A tryptophan on a loop marks one end of this site on ADP-ribose pyrophosphatase YjhB, a NUDIX family enzyme from Actinomycetota. The site also takes in an acidic loop and a helix bearing arginines, carboxylates and a leucine. The binder is an antibody Fv. All structures and outcomes here are computed, and none comes from experiment.

Target sequence: MADSSRWTTHGTRRVYASPWVNVDLDDVEVPGGQRFEHHVLRFPRASVGAVVVDADRVLLLWRHRFATDLWGWEIPAGWSDDGEDPADAARREVLEETGYRVSTVEPLTTYAPMAGISSHLYRVFVATGATLVGEPEAAEADRVEWVPLAEVPKLMTAGQVPDGPSVTALAFYLATR

Starting Fv: VH: QVQLVQSGAEVKKPGSSVKVSCKASGGTISTYPLSWVRQAPGQGLEWMGWILTVADKTNYAQKFQGRVIITADESSNTAYMELNSLKSEDTAVYYCAKKLKPRPFKVGKDSQPFPIIWGQGTMVTVSS VL: DIVLTQTPLSLPVSLGDQASISCRSSQSVVLSNGSILLHWYLQKPGQSPKLLIYKVSNRASGVPDRFSGSGSGTDFTLKISRVEAEDLGVYFCSQTDESNRWTFGAGTKLELK

Predicted starting complex, target first:
């Protein structure tokens, strides 16, 4: 037998469509010949997030998420539109959610947050040169704070960073700095 | 409700310059591109360029490169388009147009997945 | 550079007629991520353009379902199933590229016979 465990995708049919989230059924075949339809979530817009740093501090939002009913610390994040440079989308989301304008934005990592059921990719940036130039949009967060980087591991172990994209970005940044 | 309100009509002589303003209310000009588009009388629409203030970026159509300057003032929430070395063929209505933040995850009439707004237009007449 | 060619340039109709407007691009307008940022606007006399259809086939908020868009690759069509008086005006197709640069077709004037 070949040493490949690669599945084959024969086709896709969309069972729910929206401008925000789609549910597809992919006709897949596993090695060994079993063939079936598998649910796949597809998002028309890509995701971006930013680890905004100033010296030994990171800019975080304290936010409630209705779908999980959890409070937690999160990085600034949102969607990028078609035709939008992902780094510019990250700048925009930082400004909208925190009121800070950042001068430098560089790629940190790209990852698949739900690889078992979704093709969605999440692009994370490191941003520096933050200057407060306004107020965050209402309803985005309860508060915005500069948190010492040294405290972030304690927040994570205390379960105060339950947002997958946020904990992934922060852990990756801390592990690779 | 985001609105774009442009400065009033202008009459200019050939060789001079014009600077048209586009003031936003109900939202910021900084976070999405703001474009300028012109339309000569009886003619089609012609894209001139955009500014993305959050990233300090501009992009100009090749036809206008070197003659157009697009700027923004975040403190007044106002964008400007300046066109230099005016000629009679620059007689047109000048529009600003801006993408807005999509309103996601709502079902029905409150969903706004591709929001774009236009200013009312500014007539610029170039004549001797 | 992309050129959008609209046909016809003038479309005389009676109220209640079906109308069809073509927009053809000089090259593929499919972006690297597979998206097609091809849009349709209506401009009434003395007014700014108003978005009708975005990304080929999606109606903008508040646009009646008698408007539909279709197409792929280089050929795109706007259809109005039954023309009403408020539909009269000039229709433009537009395309947005990877750098958010806009291109417009020359326009199609929908007018009464």
């Amino acid at each position: 037998m070949a040493d490949s465990s690669r599945w084959t995708t024969h086709g896709t049919r969309r069972v729910y469509a929206s401008p925000w989230v789609n549910v597809d059924l992919d006709d897949v075949e596993v090695p060994g010949g079993q063939r079936f339809e598998h649910h796949v979530l597809r998002f028309p817009r890509a995701s971006v997030g930013a680890v905004v740093v100033d010296a030994d501090r990171v800019l975080l939002l304290w936010r409630h998420r209705f779908a999980t009913d959890l409070w937690g610390w999160e990085i600034p994040a949102g969607w990028s539109d078609d035709g939008e440079d992902p780094a510019d989308a990250a700048r925009r989301e930082v400004l909208e959610e925190t009121g800070y304008r950042v001068s430098t934005v560089e790629p940190l990592t790209t990852y698949a947050p739900m690889a078992g059921i979704s093709s969605h990719l999440y692009r994370v940036f490191v941003a520096t040169g933050a200057t407060l130039v306004g107020e965050p949009e209402a309803a985005e967060a309860d508060r915005v704070e500069w948190v010492p980087l040294a405290e972030v591991p304690k927040l994570m172990t205390a379960g105060q960073v339950p947002d997958g994209p946020s904990v992934t970005a922060l852990a990756f940044y801390l592990a690779t700095r | 409700q985001v609105q774009l309100v442009q400065s009033g009509a202008e009459v200019k002589k050939p060789g001079s310059s014009v600077k048209v303003s586009c003031k936003a209310s109900g939202g910021t000009i900084s976070t999405y591109p703001l474009s300028w588009v012109r339309q000569a009388p009886g003619q089609g629409l012609e894209w001139m360029g955009w500014i993305l203030t959050v990233a300090d970026k501009t992009n100009y159509a090749q036809k206008f490169q070197g003659r157009v300057i697009i700027t923004a003032d975040e403190s007044s929430n106002t964008a400007y388009m300046e066109l230099n070395s005016l000629k009679s063929e620059d007689t047109a209505v000048y529009y600003c147009a801006k993408k807005l933040k999509p309103r996601p995850f709502k079902v029905g009439k409150d969903s706004q997945p591709f929001p774009i707004i236009w200013g009312q237009g500014t007539m610029v007449t170039v004549s001797s | 550079d992309i050129v959008l060619t609209q046909t016809p340039l003038s479309l005389p109709v009676s109220l209640g007629d079906q109308a069809s407007i073509s927009c053809r691009s000089s090259q593929s307008v499919v972006l690297s991520n597979g998206s097609i940022l091809l849009h349709w606007y209506l401009q009434k006399p003395g007014q700014s353009p108003k978005l009708l259809i975005y990304k080929v086939s999606n109606r903008a908020s508040g646009v009646p379902d008698r408007f539909s868009g279709s197409g792929s690759g280089t050929d795109f069509t706007l259809k109005i199933s039954r023309v009403e008086a408020e539909d009269l005006g000039v229709y433009f197709c537009s395309q947005t590229d990877e750098s958010n640069r806009w291109t417009f077709g020359a326009g199609t004037k929908l007018e009464l016979k």

H: and L: mark the binder's heavy and light chains, each numbered sequentially, and residues without a prefix are the target's. In the starting model, CDR-H3 gathers around Trp20, CDR-H1 and CDR-H2 lie along the helix from Asp88 to Glu96, and the light chain meets Asp82 in the acidic loop. Each trial is made on the best design so far, the parent.

Trial 1, H:Pro33→Tyr + H:Pro113→Ile + L:Ser35→Asn, is a large predicted loss. In the parent, H:Pro113 rests against Pro19 and Trp20 while its backbone hydrogen-bonds to Arg45. L:Ser35 hydrogen-bonds to Asp82, and H:Pro33 has no consistent partner. The variant cannot be placed reliably on the target. Removing the prolines may reshape their loops, but the mutations cannot be judged separately.

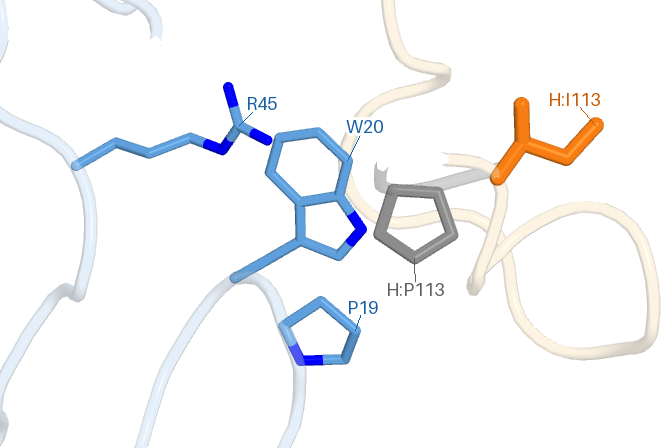
H:Pro113→Ile beside Pro19, Trp20 and Arg45, with the old side chain gray, the new one orange and target residues blue. Only one of the repeated predictions is pictured each time, with dashes for its possible hydrogen bonds; only those that persist from model to model count as bonds in the text.

In trial 2, H:Leu52→Glu + H:Ser111→Gly, the modelled interface deteriorates sharply. The leucine lies against Asp88, whereas the glutamate brings a negative charge close to Glu84. The glycine still hydrogen-bonds to Trp20, through its backbone, so repulsion seems the likelier cause. The links from H:Lys57 to Asp85 and from L:Asn33 to Asp82 also disappear.

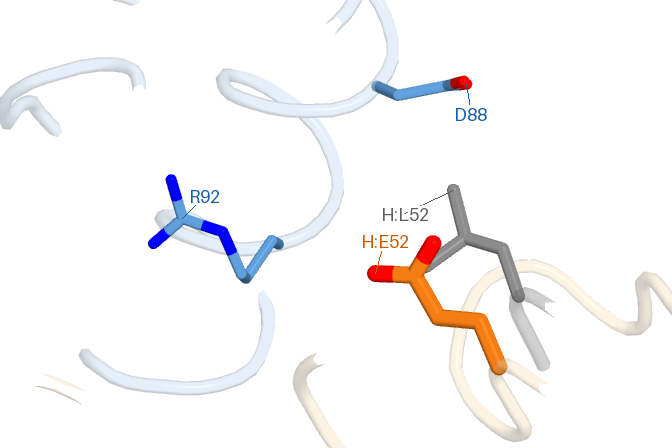
H:Leu52→Glu, shown with Asp88 and Arg92.

Trial 3, H:Tyr32→Gly + H:Ala55→Leu, scores far below the parent. The tyrosine both packs against Arg92 and hydrogen-bonds to it, and glycine has no side chain for either job. H:Ala55 only grazes Asp88 and Arg91, where a leucine might be crowded, though there is no dependable model of the variant complex to check.

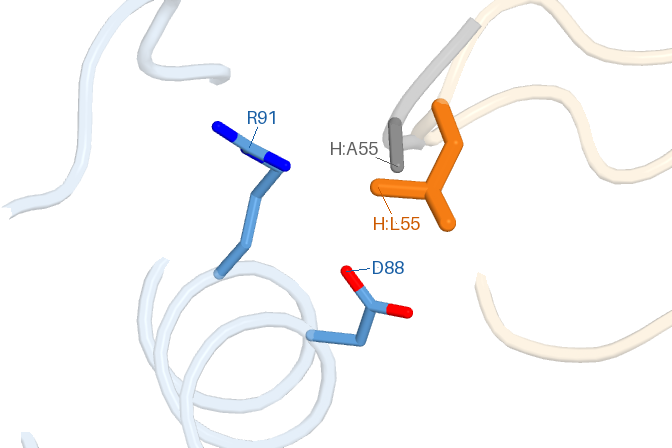
H:Ala55→Leu next to Asp88 and Arg91.

Trial 4, H:Lys57→Arg + L:Ser35→Gly, scores about level with the parent and is not kept. Arginine preserves the salt bridge to Asp88, drops the one to Asp85 and remains near the like charge of Arg91. Glycine gives up the serine's hydrogen bond to Asp82, which suggests that this bond is worth little.

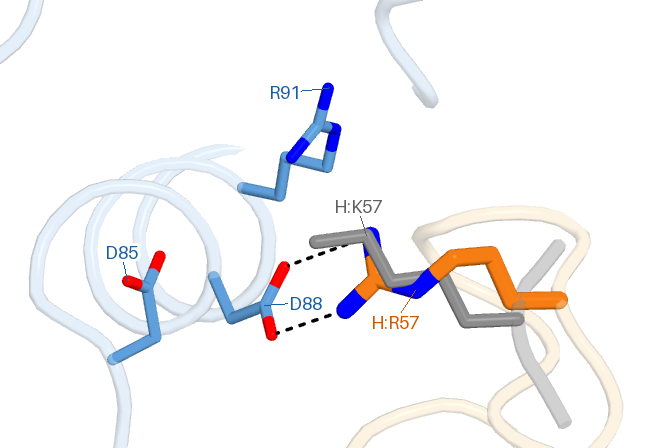
H:Lys57→Arg among Asp85, Asp88 and Arg91.

Trial 5, H:Val54→Thr + L:Ser35→Gly, is expected to hurt. Valine sits against Arg91 and Leu95, while threonine only brushes them, and H:Lys57 loses its packing on Asp88. Since the same glycine appears in trial 4 at no net cost, suspicion falls on the threonine. It swaps a methyl for a hydroxyl, probably a poor match for a leucine and the aliphatic stem of an arginine.

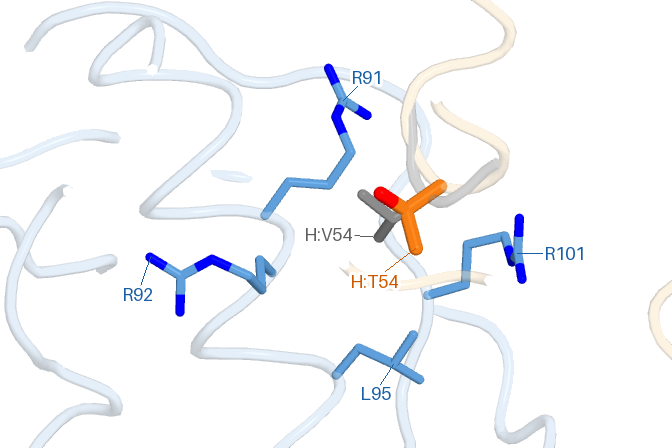
H:Val54→Thr with Arg91, Arg92, Leu95 and Arg101.

Trial 6, H:Thr31→Glu + H:Leu52→Ile + H:Val54→Pro, is computed to be strongly unfavorable. All the original residues lean on the helix, H:Thr31 against Arg92, Leu95 and Glu96. No convincing placement emerges for the variant. A carboxylate near Glu96 and a proline constraining CDR-H2 are both plausible causes.

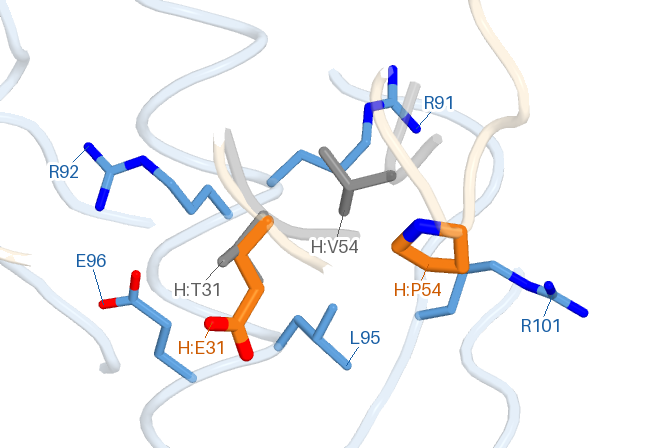
H:Thr31→Glu + H:Val54→Pro alongside Arg91, Arg92, Leu95, Glu96 and Arg101.

With H:Tyr32→Glu + H:Pro104→Trp, trial 7 gives a large predicted loss. It removes the tyrosine's hold on Arg92 and the proline that lies against Trp20. Glutamate could in principle pair with the arginine, but the variant's position is too uncertain to tell. Together with trial 3, this hints that the tyrosine matters, although neither trial isolates it.

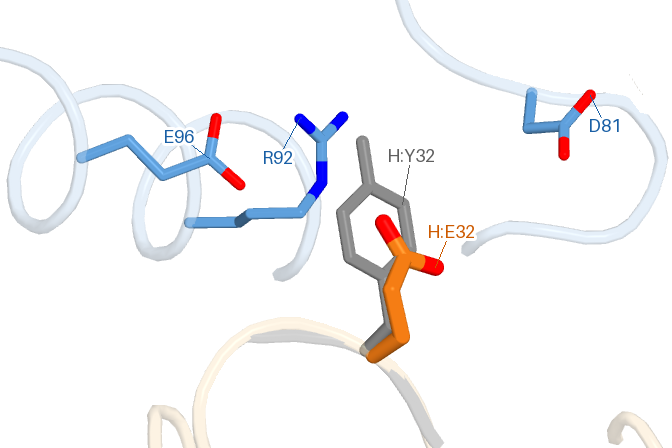
H:Tyr32→Glu near Asp81, Arg92 and Glu96.

Trial 8, H:Thr31→Gln + H:Ser111→Trp + L:Lys55→Arg, scores below the parent. Glutamine keeps contact with Arg92 and Glu96 but loses Leu95. The new tryptophan hardly reaches Trp20 and forfeits the serine's hydrogen bond. Arginine still pairs with Asp82 but comes close to Arg45, and L:Asn33 lets go of Asp82. Several small costs may be adding up.

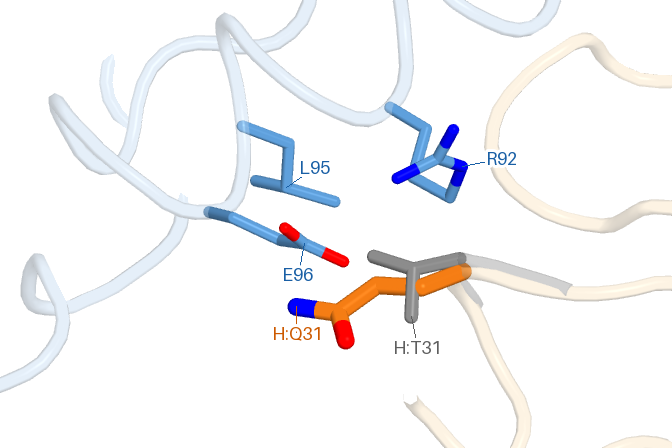
H:Thr31→Gln with Arg92, Leu95 and Glu96.

Trial 9, H:Lys99→His + H:Pro113→Trp, is expected to hurt badly. The lysine only skims Asp82, so the proline, with its contacts to Pro19, Trp20 and Arg45, is the more natural suspect. As in trial 1, a variant lacking it finds no reliable position, perhaps because its ring helps set the shape of CDR-H3.

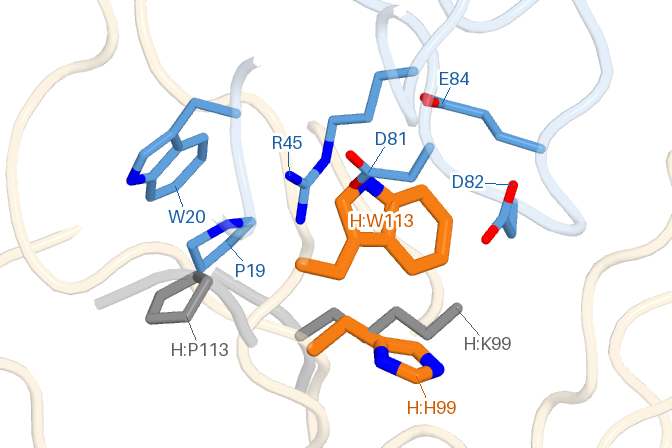
H:Lys99→His + H:Pro113→Trp laid onto the parent's pose, with Pro19, Trp20, Arg45, Asp81, Asp82 and Glu84.

In trial 10, H:Lys57→Gly + L:Asn100→Trp, the modelled interface deteriorates. Unlike the asparagine, the tryptophan reaches the target, lying on Gly83 and Glu84 and hydrogen-bonding to the Gly83 backbone. H:Tyr32 and H:Lys99 also pick up Asp81. Glycine, however, abandons the salt bridges to Asp85 and Asp88, and the additions apparently do not make up for that.

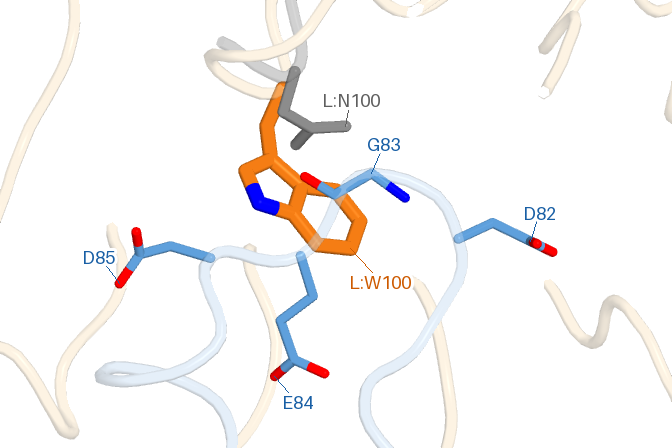
L:Asn100→Trp at the loop from Asp82 to Asp85.

Trial 11, H:Thr31→Arg + H:Ala55→Gln, scores far below the parent. The threonine's fit against the helix and the alanine's faint contact give way to a complex that cannot be modelled with confidence. Arginine may be repelled by Arg92, or H:55 may lack room for a longer side chain, which would also fit trial 3.

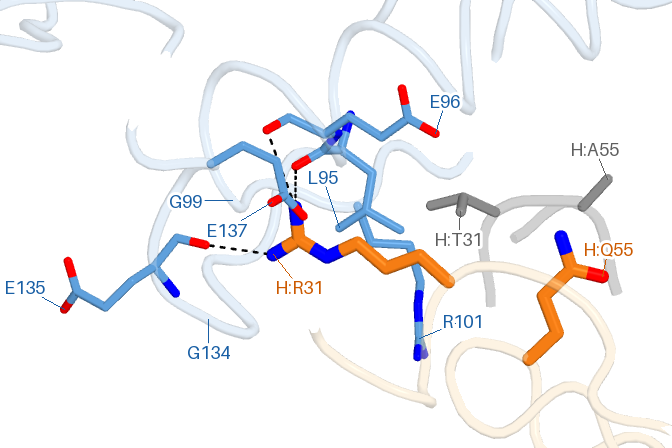
H:Thr31→Arg + H:Ala55→Gln, with target residues including Leu95, Glu96, Arg101 and Glu137.

Trial 12, L:Ser35→Asp + L:Lys55→Pro, brings essentially no predicted change, so the parent stays. The aspartate puts a like charge beside Asp82, and the proline removes a salt bridge to it. New heavy-chain packing on Phe43, Asp81 and Glu96 may compensate, but the contacts do not clearly explain the tolerance.

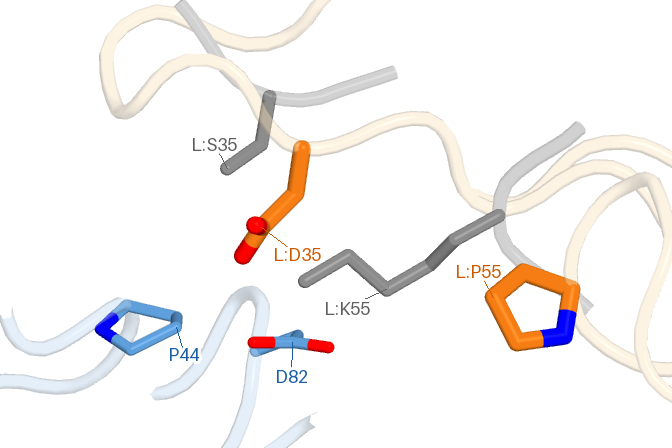
L:Ser35→Asp + L:Lys55→Pro beside Pro44 and Asp82.

Trial 13, H:Val54→Gln + H:Lys57→Asn + H:Phe105→Ile, is computed to be unfavorable. Glutamine adds hydrogen bonds to the backbone of Asp88 and Arg92, though it no longer lies on Leu95. Asparagine loses the lysine's salt bridges, and isoleucine loses the phenylalanine's packing against Trp20 and Trp79. Those charged and aromatic contacts probably outweigh the new polar ones.

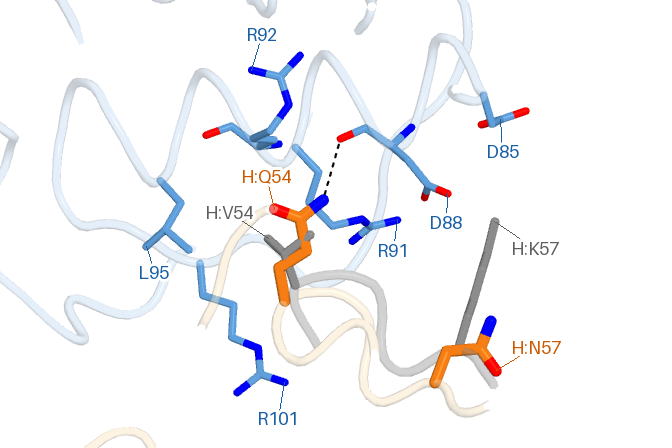
H:Val54→Gln + H:Lys57→Asn with Asp85, Asp88, Arg91, Arg92, Leu95 and Arg101.

Trial 14, H:Thr53→Trp + L:Ser35→Lys, is a predicted gain and becomes the parent. Tryptophan keeps the threonine's backbone hydrogen bond to Arg101 and spreads its ring over Leu95, Arg101 and Val133. Lysine turns the hydrogen bond with Asp82 into a salt bridge and reaches the backbone of Pro44. Either the added nonpolar contact or the charge pairing could be responsible, and together they come out ahead despite lost links from H:Glu74 to Arg101 and from L:Asn33 to Asp82.

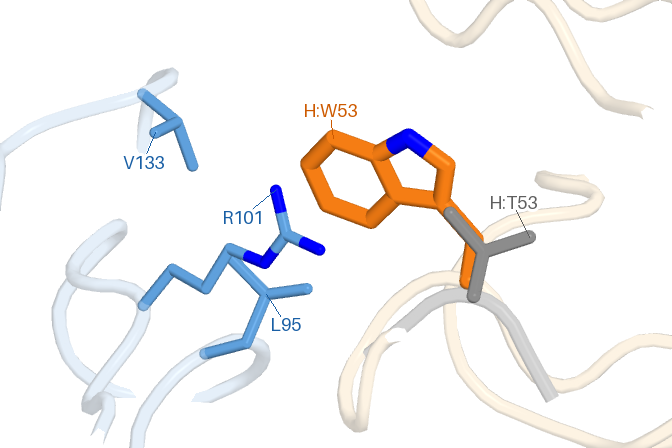
H:Thr53→Trp with Leu95, Arg101 and Val133.

In trial 15, H:Thr31→Tyr + H:Lys101→Arg + H:Phe114→Asp, the modelled interface improves on that new parent, and the mutations are kept. Tyrosine retains the packing on Arg92, Leu95 and Glu96 and extends to hydrogen-bond with Glu137. Where the parent's lysine pairs with Glu96, arginine pairs with Glu93 as well, as its broad guanidinium group is suited to do, though Arg92 remains close. H:114 has no consistent target contact before or after, so its role is unexplained. Nearby, H:Phe105 gains Val21 and H:Gln112 takes over Pro19 from H:Pro113, which also releases Arg45. No single mutation can be given the credit.

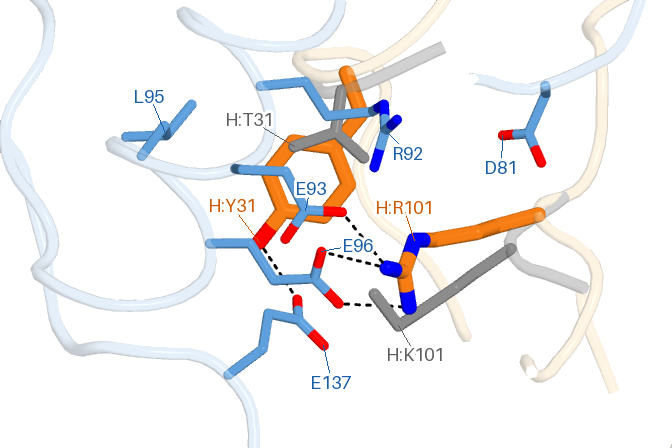
H:Thr31→Tyr + H:Lys101→Arg with Asp81, Arg92, Glu93, Leu95, Glu96 and Glu137.

The best design therefore carries H:Thr31→Tyr + H:Thr53→Trp + H:Lys101→Arg + H:Phe114→Asp + L:Ser35→Lys. It scores far above the starting Fv, and its interface is predicted with moderate confidence.

Final Fv: VH: QVQLVQSGAEVKKPGSSVKVSCKASGGTISYYPLSWVRQAPGQGLEWMGWILWVADKTNYAQKFQGRVIITADESSNTAYMELNSLKSEDTAVYYCAKKLRPRPFKVGKDSQPDPIIWGQGTMVTVSS VL: DIVLTQTPLSLPVSLGDQASISCRSSQSVVLSNGKILLHWYLQKPGQSPKLLIYKVSNRASGVPDRFSGSGSGTDFTLKISRVEAEDLGVYFCSQTDESNRWTFGAGTKLELK

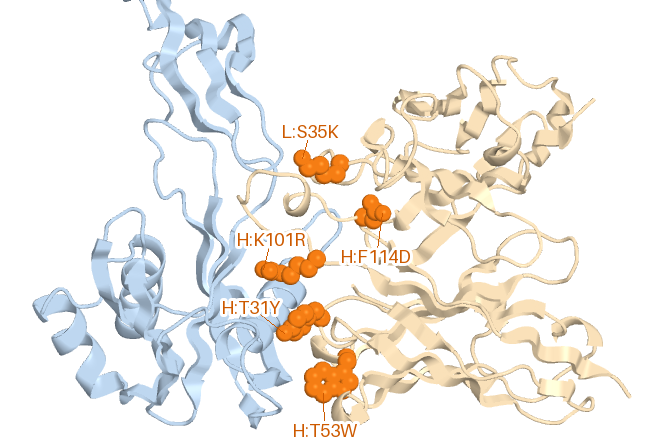
The whole final complex, with the target pale blue, the binder pale orange and side chains that differ from the start as orange spheres.

Against this target, the predictions favor aromatic and nonpolar side chains along the helix: tyrosines at H:31 and H:32 against Arg92, tryptophan at H:53 across Leu95 and Val133, and valine at H:54. Around Trp20 they favor keeping H:Phe105 and the prolines of CDR-H3. Positive charge suits the carboxylates, with lysine or arginine at H:57 for Asp88, arginine at H:101 for Glu93 and Glu96, and lysine at L:35 for Asp82, although that light-chain edge is fairly forgiving.

Because every mutation arrives with others, the cautions are inferences too. The predictions argue against acids at H:31, H:32 and H:52, polar residues or proline at H:54, longer side chains at H:55, removing the charge at H:57, and replacing H:Pro113.